The starting design was a 124-residue nanobody directed against a methyltransferase domain-containing protein from Pseudocercospora.

Target sequence: MNESTSTQPLTSIELPNDIAKGHQPNQGHARSLQWLIANLAPGSKVYDVGCGTGKPTASTLVDAGMQVTGIENSPVMLAMAREQVPTAAFIDADLRTWEPHPSEEAADCVLAYFSLIADVTQDDIRGFFIRVYRWLKPGGLFVFGTVPLAGNLVPCTWLGRHEVASGLDTHDNLNSINAAGFSVEKHEREIFVPNAVHAGLCGDEDNHPTEHLFIYARRPI

Starting nanobody: QVQLQESGGGLVQAGGSLRLSCAASGRTSIFDLMGWFRQAPGKEREFVAAVDVSDGSTYYADSVKGRFTISRDNAKNTVFLQMNSLKPEDTAVYYCAGIELDLMLSINRAAYYWGKGTQVTVSS

Modelled complex:
Amino acid sequence: MNESTSTQPLTSIELPNDIAKGHQPNQGHARSLQWLIANLAPGSKVYDVGCGTGKPTASTLVDAGMQVTGIENSPVMLAMAREQVPTAAFIDADLRTWEPHPSEEAADCVLAYFSLIADVTQDDIRGFFIRVYRWLKPGGLFVFGTVPLAGNLVPCTWLGRHEVASGLDTHDNLNSINAAGFSVEKHEREIFVPNAVHAGLCGDEDNHPTEHLFIYARRPI
Amino acid sequence: QVQLQESGGGLVQAGGSLRLSCAASGRTSIFDLMGWFRQAPGKEREFVAAVDVSDGSTYYADSVKGRFTISRDNAKNTVFLQMNSLKPEDTAVYYCAGIELDLMLSINRAAYYWGKGTQVTVSS
């Protein structure tokens, strides 16, 4: 427990184990995954782009019977993912350039949950939509979760560190996904309020609500 | 603020062993993992091993699996890296890291808090 700051701690606290494992409850993300399970057949081929530790996305989908391949280039995240979700496949690759081998069967679904934000450009985001279209079967599903704040390589502070982030606003996300050839079936916007138990564990935005955008798009038949 | 202090580096012959230690001080409750990275001259810093501070789960790079063991003293926020069967390829500066996973905005992002590093040299 660390109590050195002069700001009023909630107290010096030991976080609950499930929160400390790098998961915070994200109701929008959880609803999106439940929607996916209801809308994908068992055995569906899924790419989880920027899969992190494999939780909650890859673990939830393999438990529901999906064939999941995660793409991640962080060595620590990959090591965690392979240990935590041994029934999924994980590829060490840069999501900005990675593509499945041309001989691979087209996917039923491609997911990117909050993985096209840090260390990417707006052009990387738009290029990603174009690449994903090619990976999917006709009728295949693309789900994109992001923070819809427009900016390109904007300096920011994440977890007390200086980073750069990019994003498109809501309209530009929808238009760019449409321009890549998708039919947007729905999108959901919600305000994500940081959990007070996590105060001090996140960057400068832990005291402010953040908008989350979830877009559900299909490659036409 | 967080500080990490490594110790235990040195010169060792191939096949030998070393034990690295890292003491963390300050606001260490923010860490989800503690671990070790290494950087050889002219190469990028690479992951070696990590331990989850809450449940003790351990993770290793393939290149060290079976030879290196990470452990943690829960009471003192100290991690250890036992390095056995050392090879010349293990020669590097070894950095202790505190690792904070993004719990609020992005599950797929980590922040790293680095020590100053300790030199390990494995002679053939």

Numbering is sequential along each chain, not by an antibody scheme. All structures and binding effects described here, however plausible, were computed rather than measured.

The nanobody's framework F47 and CDR2 Y59 lay against a target helix spanning P75 to E83. CDR3 supplied the other contacts, reaching from target G22 and Q24 across F114 to R161 and E163.

The first variant carried Y112->G, removing a CDR3 ring that packed on V76 of the target helix. Binding-wise, it was predicted to be severely impaired. No reliable bound arrangement emerged, suggesting that cover over V76, or the backbone restraint lost with glycine, helped seat the loop.

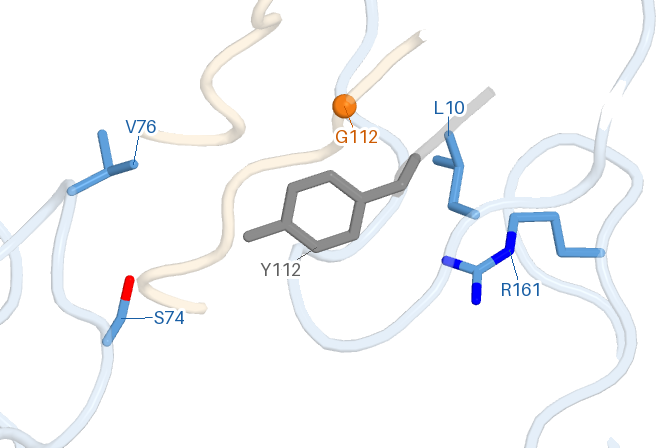
Y112->G near target S74, V76 and R161, with the old side chain gray, the new one orange and target residues blue. These views use one predicted model apiece and draw its polar contacts as dashes; the text counts only contacts that most of the models share.

Y59->I replaced the CDR2 tyrosine resting on target A79, M80 and E83. The model returned greatly impaired binding relative to the starting design. This variant could not be placed with confidence either. A short, branched side chain probably could not cover the helix as the flat ring had.

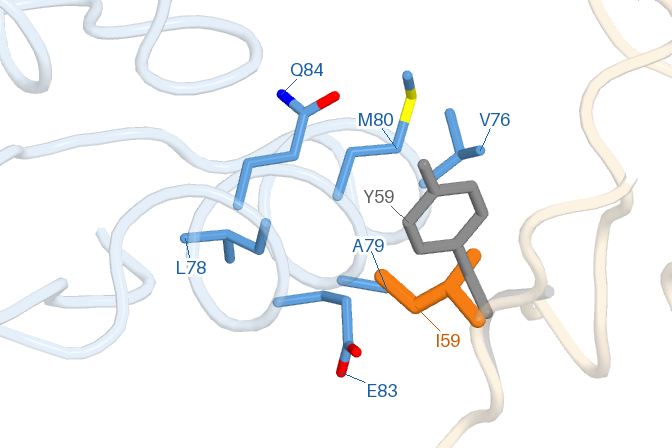
Y59->I, laid onto the earlier design's pose, beside target A79, M80 and E83.

S54->D altered a CDR2 serine that only grazed target K21. By the model's reckoning, the variant was a stronger binder than the starting design, and it became the running best. D54 formed a salt bridge with K21, and this charge pairing was the likely source of the gain.

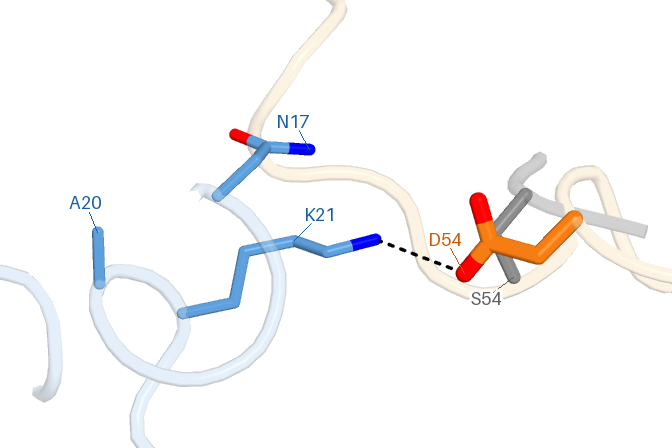
S54->D beside target N17, A20 and K21.

M104->G and I107->L were combined in CDR3, where M104 lay on target G22 and Q24 and I107 brushed F114 and A118. Predicted binding resembled that of the running best, and neither swap was kept. G104 made only glancing contacts, but L107 packed on I117 and the nanobody's L101 gained a backbone hydrogen bond to H23. Losses and gains may have cancelled.

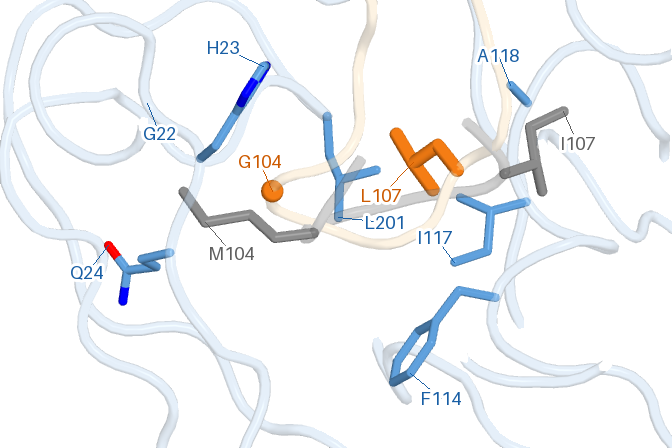
M104->G and I107->L among target G22, H23, Q24, F114 and I117.

R109->T replaced a CDR3 arginine that packed on target A118 and formed salt bridges with D119 and E163. With this swap, computed affinity fell. Threonine merely skimmed M77 and R161, and the nanobody's E100 left L159. A new salt bridge from its D102 to R161 apparently could not replace a long, positive side chain at the acidic patch.

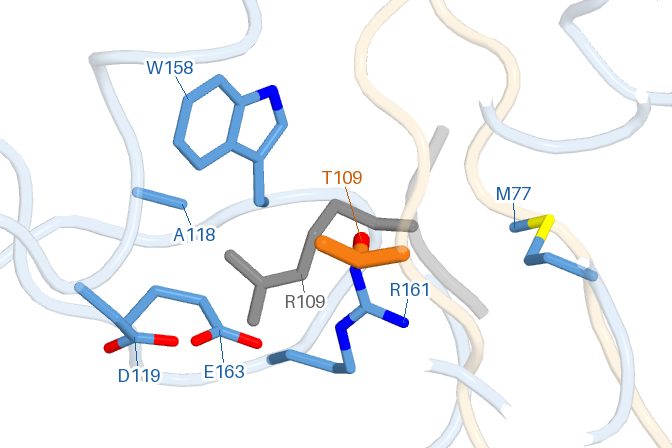
R109->T near target A118, D119, R161 and E163.

A110->V enlarged a CDR3 residue in faint contact with target M77. Introducing it left predicted binding essentially intact, and it was not retained. Valine did pack on M77, but that extra nonpolar contact seemed to count for little.

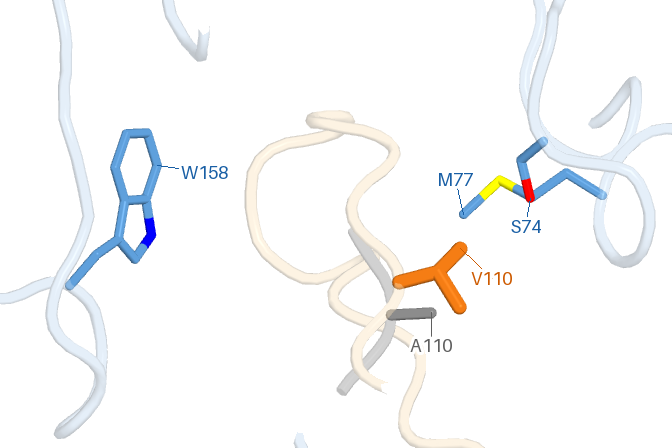
A110->V beside target S74, M77 and W158.

S29->H and D32->S both fell in CDR1, where S29 lay at the edge of target N17 and K21 and D32 hydrogen-bonded to H23. In the model, this variant's binding was impaired. H29 grazed A20, and S32 grazed K21 without bonding to H23. Losing that bond was a plausible cause, although the pair did not separate the two swaps.

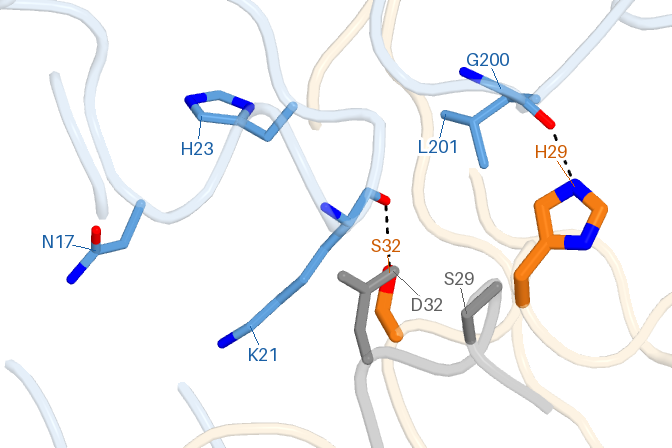
S29->H and D32->S near target N17, K21 and H23.

D32->G, made alone, removed the same side chain that bonded to target H23. The model again reported poorer binding than for the running best. Glycine kept only a slight touch on K21, and the nanobody's E100 lost its packing on L159. The aspartate thus appeared useful in this pose, through its hydrogen bond or by steadying CDR1.

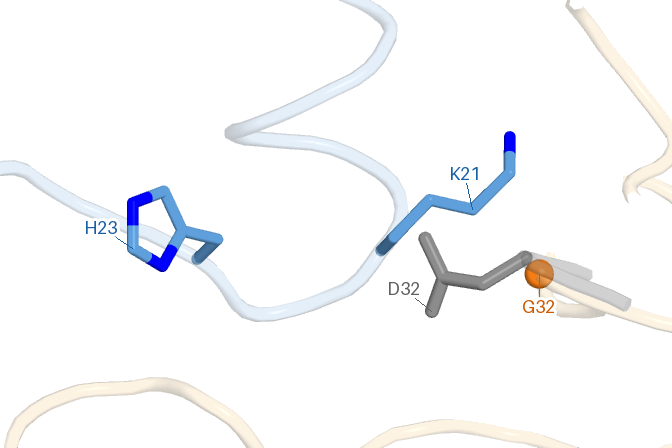
D32->G beside target K21 and H23.

D32->E lengthened the partner of target H23, while R109->N replaced the arginine paired with D119 and E163. The variant was computed to be a weaker binder than the running best. E32 kept the H23 bond and added a salt bridge to K21, though the nanobody's M104 left G22. N109 hydrogen-bonded to E163 but made no salt bridge. Given the threonine result, the missing positive charge was the likelier cause.

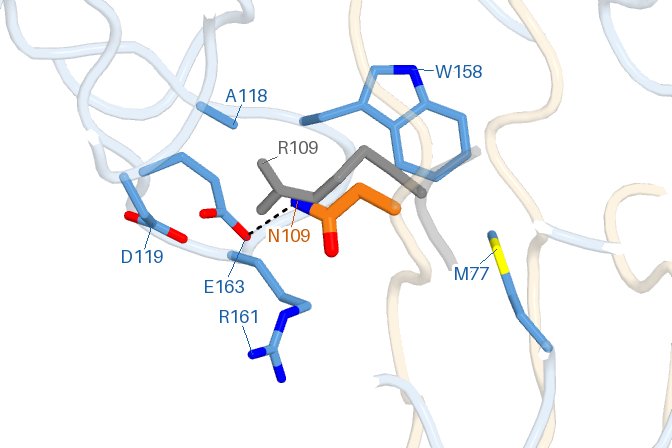
R109->N near target A118, D119 and E163.

F31->L in CDR1 was paired with I107->S in CDR3. The F31 backbone had hydrogen-bonded to target K21, and I107 had lightly touched F114 and A118. Predicted binding surpassed that of the running best, and both swaps were carried forward. L31 only brushed K21, and S107 had no persistent target contact. Elsewhere in the nanobody, E100 traded packing on L159 for a salt bridge with R161, and M104 settled on L159. The benefit may have been indirect and could not be assigned to either swap.

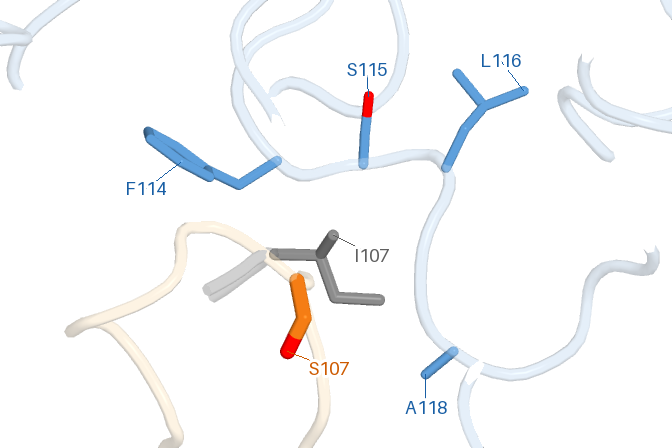
I107->S beside target F114, S115 and A118.

E100->I and A110->P changed CDR3, where E100 now paired with target R161 and A110 made no lasting contact. With these swaps, modelled affinity rose, giving a new running best. The pose shifted: I100 packed on L159, P110 on S74 and M77, and R109 against D119. The nanobody's D32 and L103 let go of H23, and M104 of G22. Nonpolar packing and a loop stiffened by proline may have outweighed these losses and the salt bridge, but neither swap was tested alone.

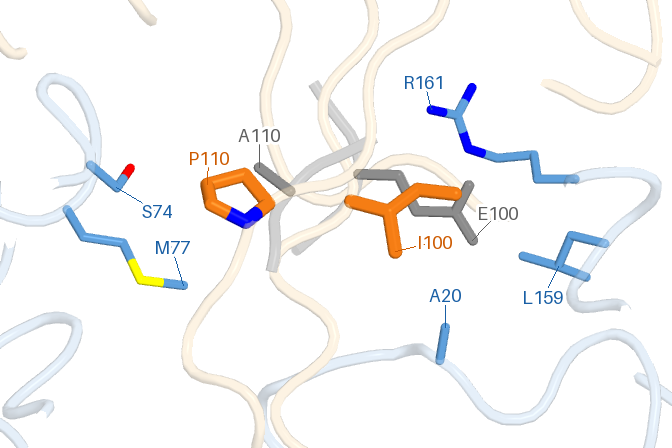
E100->I and A110->P among target S74, M77, L159 and R161.

L101->P and D102->E altered neighbouring CDR3 residues, the first packed on target M77 and M80, the second just reaching W158. Introducing them lowered predicted binding. In a shifted pose, P101 held M80 but not M77, and E102 lay on T53. The nanobody's R27 hydrogen-bonded to the G200 backbone, and D32 regained H23. Reduced helix coverage or a backbone strained by proline could have been responsible, though D102->E may have contributed.

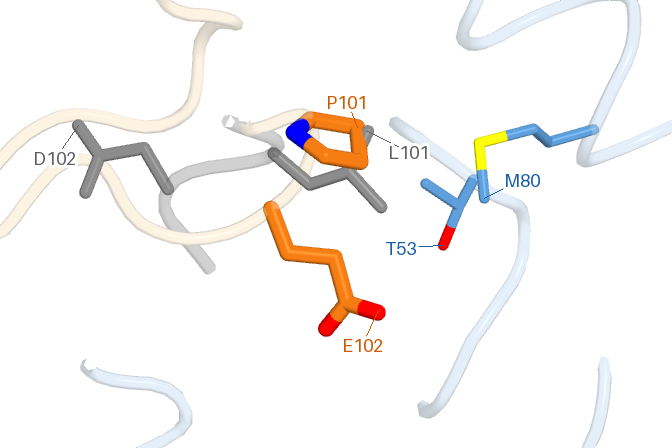
L101->P and D102->E near target T53 and M80, with the old binder laid onto the new pose.

V53->Q changed a CDR2 residue grazing target K21, and S107->W a CDR3 residue whose backbone by now hydrogen-bonded to that of F114. Binding-wise, the variant was predicted to be about unchanged, and it was set aside. Q53 still only skimmed K21. The pose moved, with W107 packing on I117 and the nanobody's R27 on E14, while R109 lost its packing on D119. As with leucine at 107, reaching I117 brought no evident net benefit.

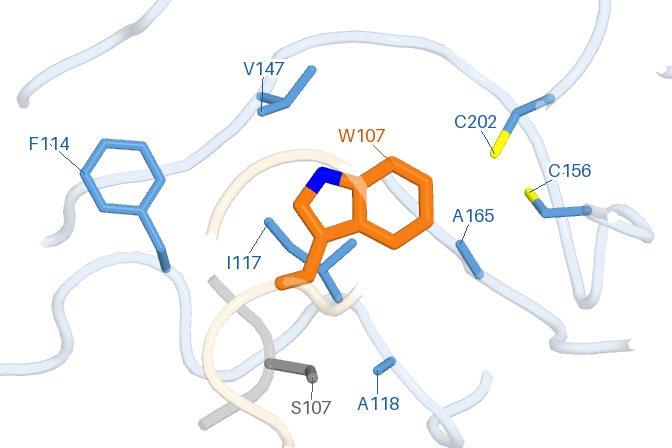
S107->W near target F114, I117 and A118.

Y59->W enlarged the CDR2 ring lying on target A79, M80 and E83. The model indicated weaker binding than for the running best. Tryptophan touched the same residues, and the nanobody's L103 and Y113 gained packing on W158 and R161, respectively. However, L33 lost M80, and F37 and I99 lost V76. The larger ring probably pushed these neighbours off the helix.

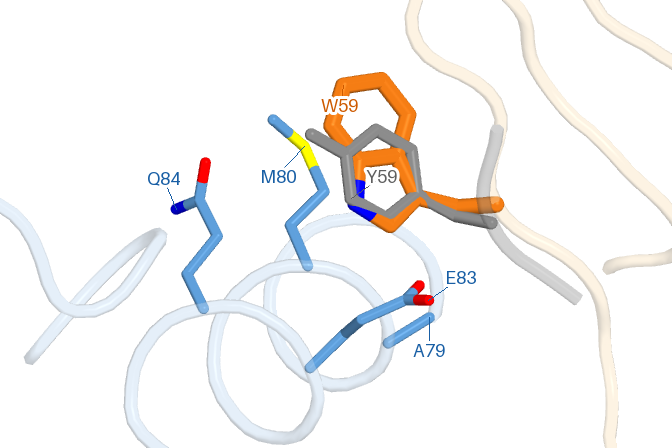
Y59->W against target A79, M80, E83 and Q84.

The best design overall carried F31->L, S54->D, E100->I, I107->S and A110->P. It was predicted to bind far better than the starting design, with a confidently modelled interface.

Final nanobody: QVQLQESGGGLVQAGGSLRLSCAASGRTSILDLMGWFRQAPGKEREFVAAVDVDDGSTYYADSVKGRFTISRDNAKNTVFLQMNSLKPEDTAVYYCAGIILDLMLSSNRPAYYWGKGTQVTVSS

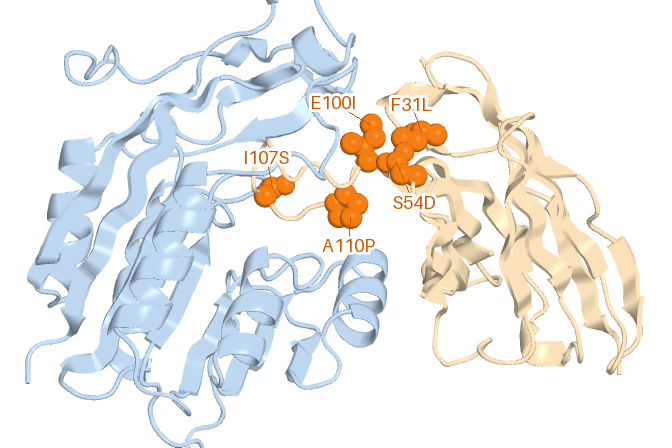
The final complex, with the target pale blue, the nanobody pale orange and side chains differing from the start as orange spheres.

The predictions favored close, largely nonpolar coverage of the target helix around V76, M77 and M80. Nanobody Y112 and Y59 were central to this, alongside L33, F37, F47, I99 and L101, and tyrosine suited position 59 better than isoleucine or tryptophan. They also favored complementary charges: arginine at 109 for target D119 and E163, and aspartate at 54 for K21. Nonpolar I100 on target L159 with P110 on S74 and M77 was favored as a pair, as were the smaller L31 and S107.

Swaps to avoid were glycine at 112, short neutral residues at 109, and proline at 101 combined with glutamate at 102. Trimming D32 was also unfavorable while it bonded to target H23. Extra contacts were no guarantee of better predicted binding, particularly when they came at the expense of the helix or the acidic patch.